An aspartate at the start of a helix stood out in the binding site, where a run of consecutive binder residues converged on it. The target was an HTH marR-type domain-containing protein from Paenarthrobacter, and the binder was a 94-residue minibinder. All structures and outcomes were computed rather than measured, with each change judged by how a predictive model rated the interface.

Target sequence: MGTMPRLVPPNSGWSDSLEIAIQCFGSGPKNMVIAFLQRNPNSFRSEIAEGTGLKAATLQNQIDHLLEWGVIESDIPTDKRGRGRASRYSADSERISLLLDALREYLLGADQLDK

Starting binder sequence: HLVPVSDEEVDEALREMRELAAGGPEATEEAERRAEAIIRAFEAFAERHPDEQPVYRRLAEDAKGPMDFLARLAKHLKYDRQALRLFVQFVASQ

Structure prediction before any mutation:
């Protein structure tokens, strides 16, 4: 249940999608991983590390959060990861678009999105 | 007003939507009718829940049919539990 960090404002009202969008897109490292995978789908973790320059521990933390939120996906199901086959990751552009819509509506106001 | 729903009822609803969506393009006519009913319910739900209106609009624009819509909707609801619970309550209230 506790997948959301403690970054909740005092008078929230944020949907889960908005909370995810703010945490995801407000993070330089997470944006770097997403951008790399948009240009390089089905990449191994080592390729992401090389392309982004992120250190191994930092990168694994980003991948774990992005997987947890469904922003990226692995080609190996969760119950089979680590069985001697390295995972390849891809960004889910449709999921990312939905999260960007939530952030856009919030930042610009709901009536701006209807025009 | 909203009918209370348990976490178990919420989890079961999501599981059912995901199982239905797994039929994909080979879905039976009955499965498609069930998917279409869920989609109409979500449309009505979004009319009363402004946070979900952009979701409905994007899915309506991008989905390639009712089973694809349902698959994308189920993924959204998997990761937005607040929306999922409210939707299940909405359906239970109809």
């Amino acid at each position: 249940m506790g997948t959301m960090p403690r970054l909740v404002p005092p008078n929230s009202g944020w949907s889960d999608s908005l909370e995810i969008a703010i945490q995801c897109f407000g993070s330089g490292p997470k944006n770097m991983v997403i951008a790399f995978l948009q240009r390089n789908p089905n990449s191994f973790r080592s390729e992401i590390a090389e392309g982004t320059g992120l250190k191994a521990a930092t990168l694994q933390n980003q991948i774990d959060h992005l997987l947890e939120w469904g922003v990226i996906e692995s080609d190996i199901p969760t119950d089979k990861r680590g069985r001697g086959r390295a995972s390849r990751y891809s960004a889910d552009s449709e999921r990312i678009s939905l999260l960007l819509d939530a952030l856009r509506e919030y930042l610009l106001g709901a009536d701006q999105l209807d025009k | 007003h909203l009918v209370p729903v348990s976490d178990e009822e919420v989890d079961e609803a999501l599981r059912e939507m995901r199982e239905l969506a797994a039929g994909g393009p080979e879905a039976t006519e009955e499965a498609e009718r069930r998917a279409e009913a869920i989609i109409r319910a979500f449309e009505a739900f979004a009319e009363r829940h402004p946070d979900e209106q952009p979701v409905y609009r994007r899915l309506a624009e991008d989905a390639k049919g009712p089973m694809d819509f349902l698959a994308r909707l189920a993924k959204h609801l998997k990761y937005d539990r607040q929306a999922l619970r409210l939707f299940v309550q909405f359906v239970a209230s109809q």

At the outset, binder residues 80–82 surrounded that aspartate, target D16. Binder helices 3 and 4 lay against a target helix bearing E94, R95, L98, D101 and E105, and helix 4 also reached target W69, G70, E73 and D92. Each design was made from, and compared with, the best one so far, called the working design. Substitutions always refer to the binder.

## Design 1: A46V, A83T, A92R

A46V in helix 2 and A83T and A92R in helix 5 replaced alanines with no steady target contact. The combination was computed to be unfavorable and was dropped. The model could not place the binder with confidence, leaving the cause unclear.

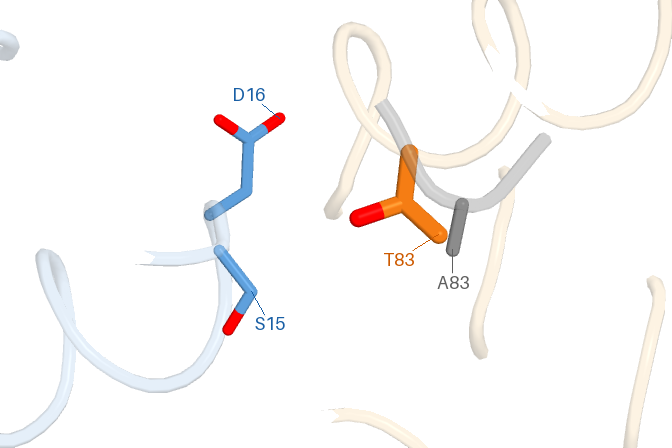
A83T near target S15 and D16, with the old side chain in gray, the new one in orange and target residues in blue. Here and below, any dashes link polar atoms that lie close in one sampled model; the text goes by what most predictions agree on, which may be fewer bonds.

## Design 2: A83T

A83T was next made alone, again replacing an alanine without a steady partner. Predicted affinity was lower, and the starting sequence remained the working design. Threonine is less suited to helices than alanine, but the binding mode was too uncertain to support an explanation.

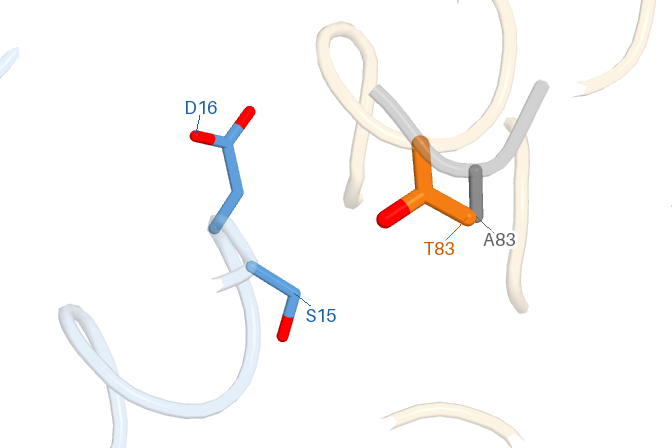
A83T near target S15 and D16.

## Design 3: D80R

Loop residue D80 hydrogen-bonded to target S17 and lay against the like-charged D16. D80R was predicted to be very harmful and was rejected. No reliable complex emerged. Although arginine might have complemented D16, the carboxylate's hydrogen bonds probably mattered more.

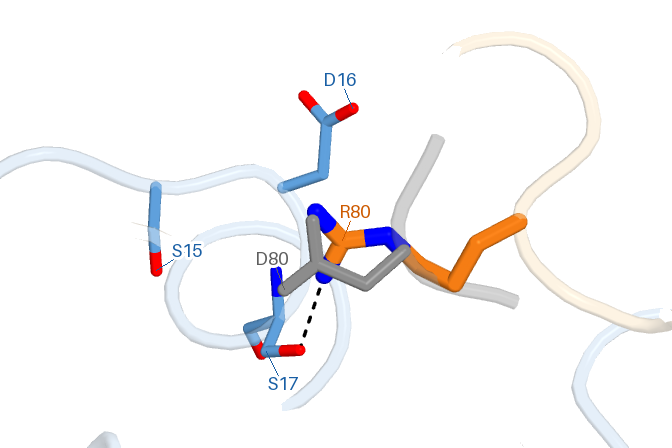
D80R near target S15, D16 and S17.

## Design 4: R58M, Y79F, D80E

R58M replaced an arginine that paired with target D101 and touched S97 and L98. Y79F altered a ring resting on target E68, W69, G70 and R95, and D80E lengthened the acid bonded to S17. The predicted effect was strongly negative, so none was kept. The binder's placement was uncertain, and no single substitution could be blamed.

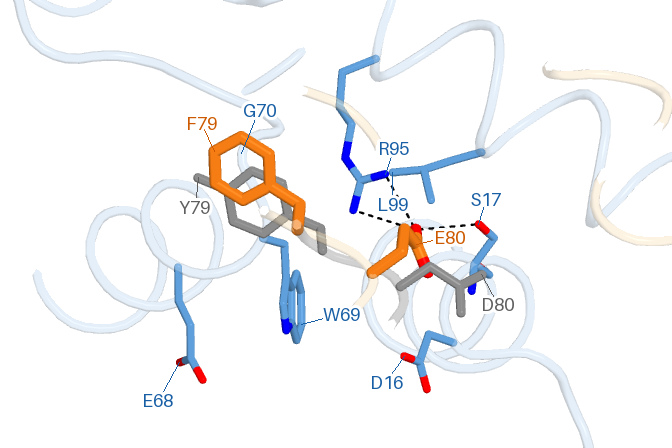
Y79F and D80E near target D16, S17, W69, G70 and R95.

## Design 5: D51K, D80E, A83T

D51K replaced a helix 3 residue that grazed target S15. It was combined with D80E, at the S17 contact, and A83T, at a position without a partner. Predicted affinity was higher, and this became the working design.

K51 packed on target G13, and the T83 backbone hydrogen-bonded to D16. E80 kept the S17 bonds while reaching I20 and forming a salt bridge with R95, plausibly through its extra length. Binder H76 also engaged target R95 and L98. Credit could not be divided, and the earlier setbacks with D80E and A83T suggested that context mattered.

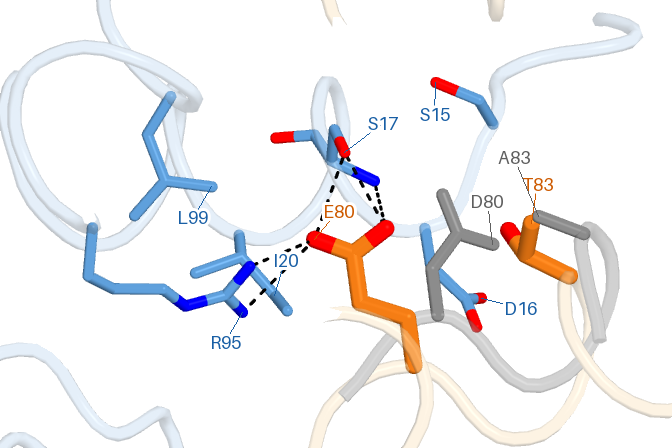
D80E and A83T near target D16, S17, I20 and R95.

## Design 6: D62N

D62 in helix 3 lay close to target E94, another acid. D62N was computed to be favorable and was carried forward. The asparagine hydrogen-bonded to E94, so an amide of similar size had apparently turned repulsion into attraction.

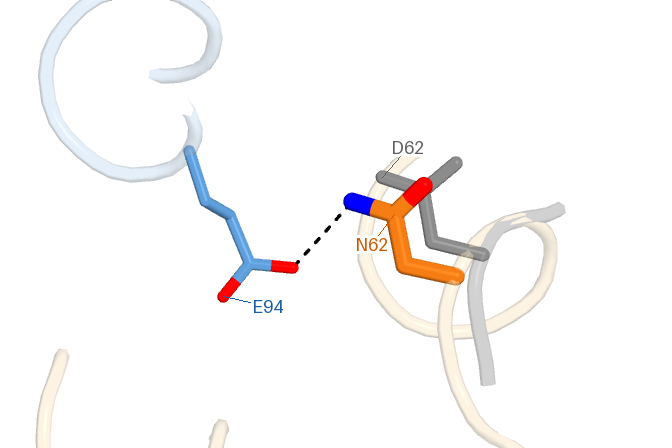
D62N beside target E94.

## Design 7: E52D

E52D shortened a helix 3 acid that only brushed target S15. The change was predicted to be harmless but brought no gain, and it was not adopted. D52 remained peripheral, which probably explained the tolerance, although binder H76 lost its packing on target L98.

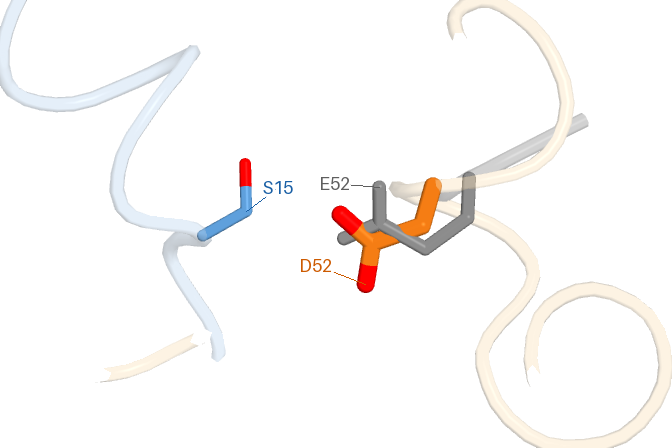
E52D near target S15.

## Design 8: R72Y

R72 in helix 4 packed against target E94 and formed a salt bridge with it. With R72Y, the predicted effect was negative, and arginine was retained. Tyrosine still touched E94 but could not pair with its charge, and binder N62 lost its bond to the same residue. Packing alone seemed insufficient beside this acid.

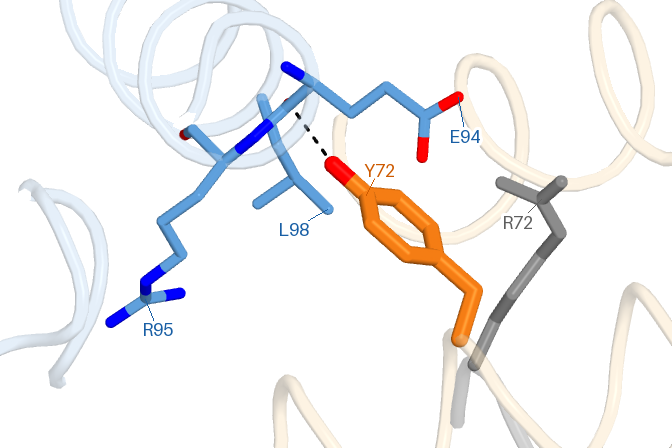
R72Y near target E94, R95 and L98.

## Design 9: L59G

L59G removed a helix 3 side chain that lightly touched target E94 and L98. It was predicted to be harmful and was discarded. Glycine made no steady contact, and binder P54 and N62 parted from target E105 and E94, respectively. Leucine may have helped to hold helix 3 in position.

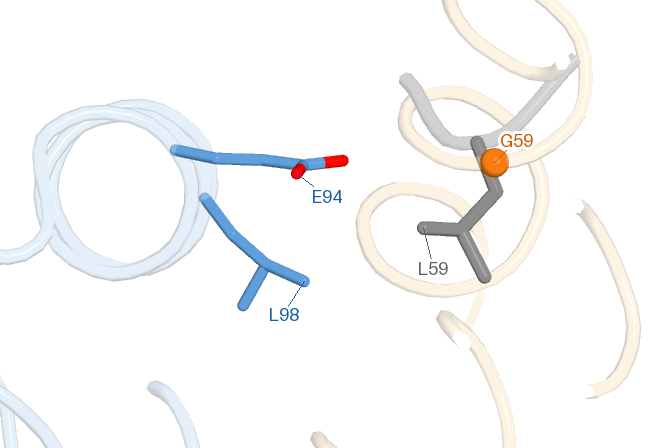
L59G near target E94 and L98.

## Design 10: K75E

K75 in helix 4 formed salt bridges with target E73 and D92. Predicted affinity was far lower with K75E, so lysine stayed. The glutamate found no steady partner, and binder R72 stopped packing on target E94. This acidic patch most likely required a positive charge opposite it.

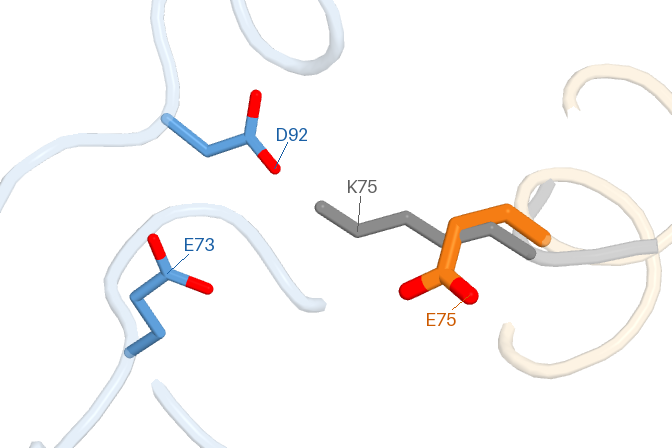
K75E near target E73 and D92.

## Design 11: R58H

R58 in helix 3 lay across target S97 and L98 and paired with D101. R58H was predicted to be helpful and entered the working design. Histidine preserved the packing and hydrogen-bonded to both E94 and D101, while binder N62 gave up its E94 bond. A compact polar ring apparently fitted between these acids better than the long arginine.

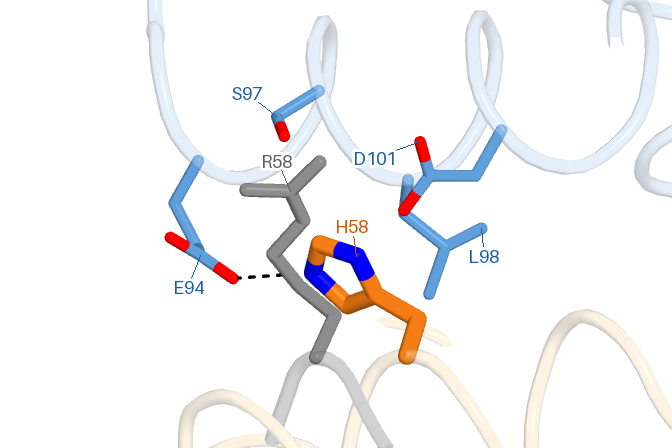
R58H among target E94, S97, L98 and D101.

## Design 12: A46V

A46V was made alone at a helix 2 position with no steady target contact. Predicted affinity was essentially unchanged, and the working design stood. Valine made no contact either, consistent with a position away from the interface.

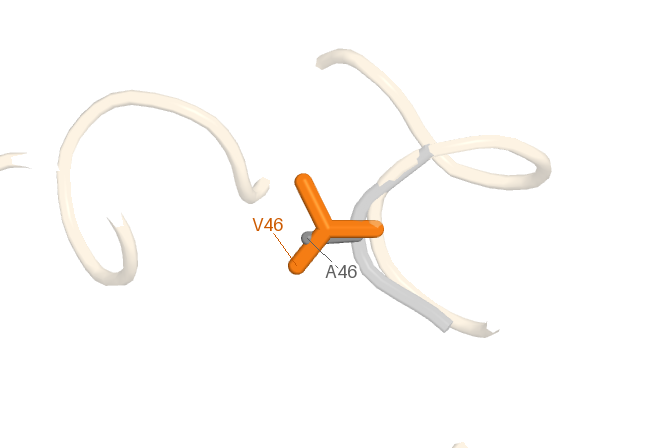
A46V, with no target residue close enough to be drawn.

## Design 13: N62D, A71R

N62D restored the original acid, and A71R added a positive charge to helix 4. Neither old residue had a steady target contact at this stage. The pair was computed to be unfavorable and was set aside. R71 formed a salt bridge with target E94, but binder H58 lost its bond there. Competition for E94 or the returning negative charge could have been responsible.

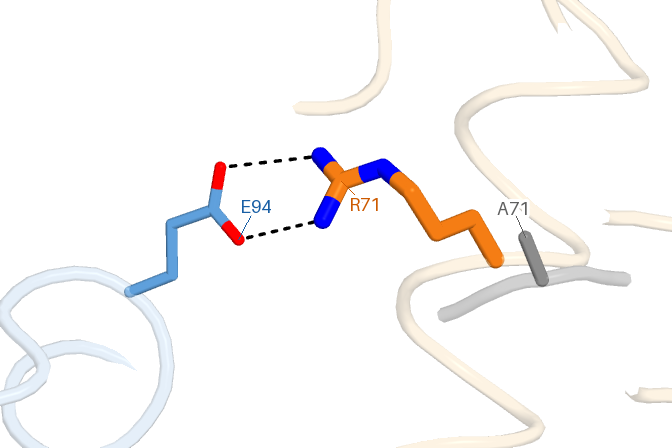
A71R beside target E94.

## Design 14: Q53R, L59F

Q53R and L59F changed helix 3 residues that then had no steady target contact. The predicted effect was strongly negative, and both were dropped. R53 found no partner. F59 packed on target L98, but binder F55's predecessor V55 no longer did so, and K51 and P54 lost packing on target G13 and A102. The bulky ring may have displaced the helix, although Q53R could have contributed.

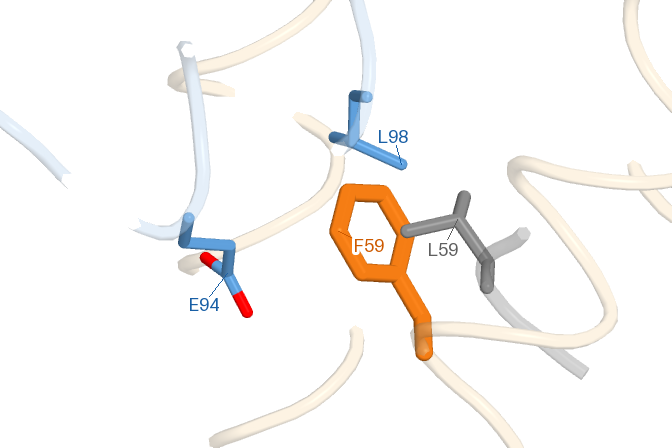
L59F near target E94 and L98.

## Design 15: A92R

A92R was made alone, replacing a helix 5 alanine with no steady target contact. It was computed to be highly unfavorable and was rejected. Arginine made no contact either, yet binder K51 lost its bond to target G13, and P54 left A102 and E105. The effect was presumably indirect, since local contacts did not explain it.

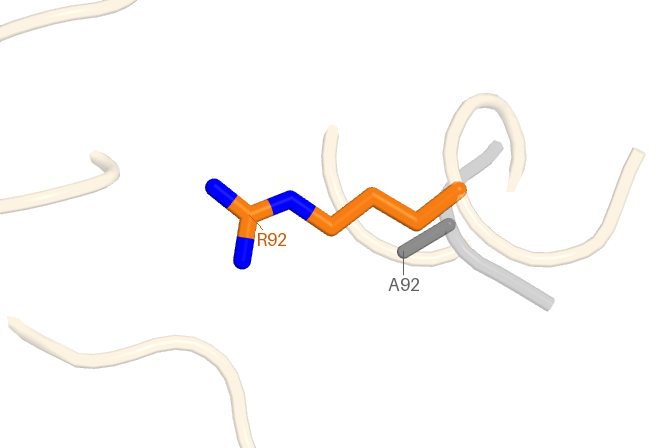
A92R, with no target residue close enough to be drawn.

## Design 16: V55F, Q82R

V55F enlarged a helix 3 residue packed on target L98. Q82R replaced a helix 5 residue whose backbone bonded to target D16. Predicted affinity rose, and both joined the working design. F55 stayed on L98, while R82 kept the backbone bond and added salt bridges with D16 and E19. Charge pairing was a plausible source of the gain, but neither substitution was tested alone.

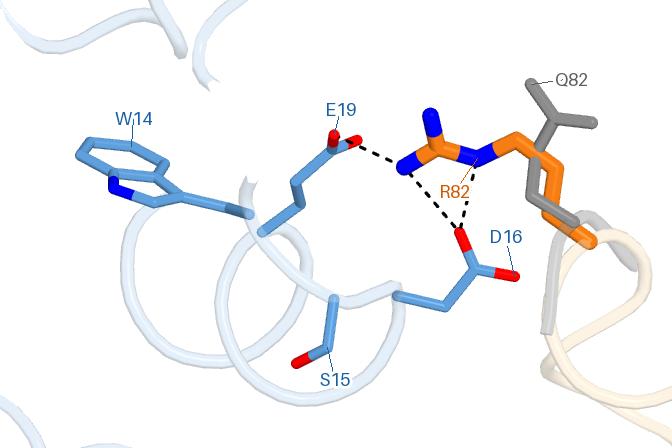
Q82R near target D16 and E19.

## Design 17: L59F, R82K

L59F replaced a leucine now just touching target E94, and R82K replaced the arginine bridging D16 and E19. Together they were predicted to be very harmful and were not kept. K82 paired with E19 but lost the D16 salt bridge, while F59 only skimmed L98. Binder P54 and R57 also lost contact with target E105. Lysine's smaller charged group may have spanned the acids poorly, but L59F had now appeared in two large predicted losses.

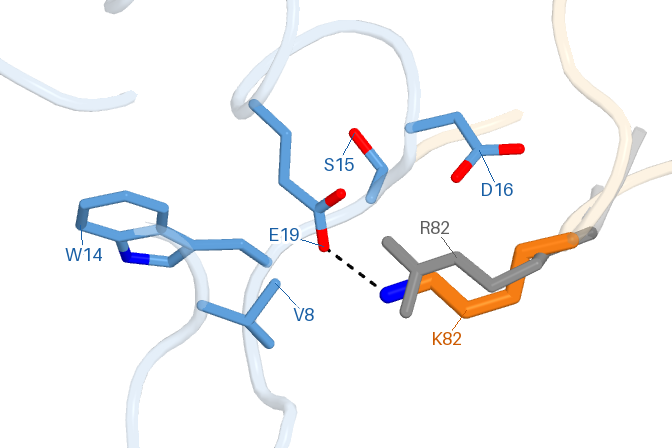
R82K near target D16 and E19.

## Design 18: E52D, K75D, H76S

E52D altered the marginal contact with target S15, and K75D replaced the lysine paired with E73 and D92. H76S shrank a residue that bonded to E94 and R95 and packed on both and on L98. Predicted affinity fell, leaving the working design unchanged. D52 stayed marginal, D75 had no steady partner, and S76 kept only a bond to R95. The charge reversal echoed K75E, though the lost histidine packing may also have mattered.

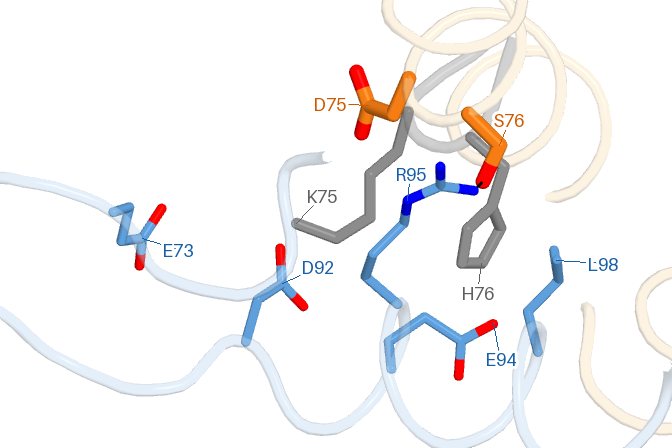
H76S and K75D near target E73, D92, E94, R95 and L98.

## Design 19: E52K, Y79M

E52K reversed the charge near target S15, and Y79M replaced the ring resting on W69, G70 and R95. The pair was computed to be strongly unfavorable and was discarded. Both new residues kept the old partners, but binder K51 left target G13, and P54 left E105. A shift of helix 3 or a poorer fit of flexible methionine was possible, and the contacts did not distinguish them.

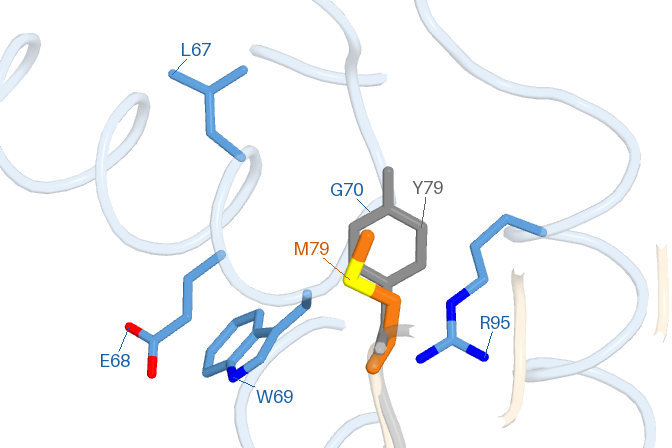
Y79M near target W69, G70 and R95.

## Final design and site preferences

Design 16 was the best overall, carrying D51K, V55F, R58H, D62N, D80E, Q82R and A83T. Its interface was modelled with confidence, and its predicted affinity was far higher than that of the starting binder.

Final binder sequence: HLVPVSDEEVDEALREMRELAAGGPEATEEAERRAEAIIRAFEAFAERHPKEQPFYRHLAENAKGPMDFLARLAKHLKYERRTLRLFVQFVASQ

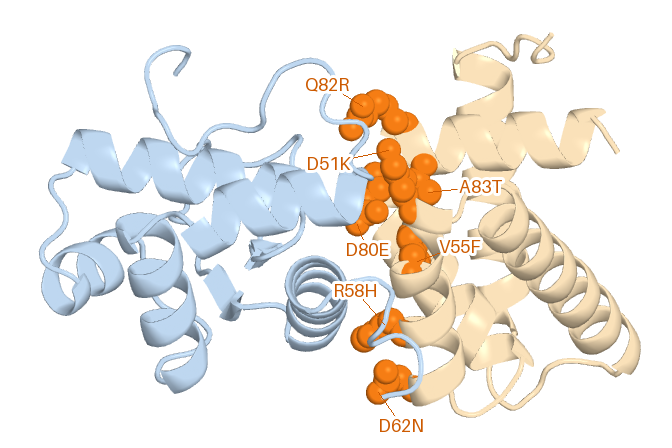
The final complex, with the target in pale blue, the binder in pale orange and side chains that differ from the start as orange spheres.

The predictions favored positive or hydrogen-bonding side chains opposite this largely acidic site. Binder K75 paired with target E73 and D92, R72 with E94, and R57 with E105, while H58 linked E94 and D101. Neutral asparagine was preferred to aspartate at binder position 62. Binder F55 and H76 covered target L98, and Y79 rested on W69, G70 and R95.

Around target D16, the favored arrangement combined backbone hydrogen bonds from binder residues 81–83 with an arginine at 82 that also reached E19. Binder position 80 called for an acid, with glutamate joining target S17 and R95, while binder K51 held the G13 loop. Support for K51, F55, E80, R82 and T83 came only from combined substitutions.

The predictions argued against an acid at binder position 75, tyrosine at 72, glycine at 59, and arginine at 80 or 92. Less certainly, they also disfavored phenylalanine at 59 and replacement of H76 or Y79.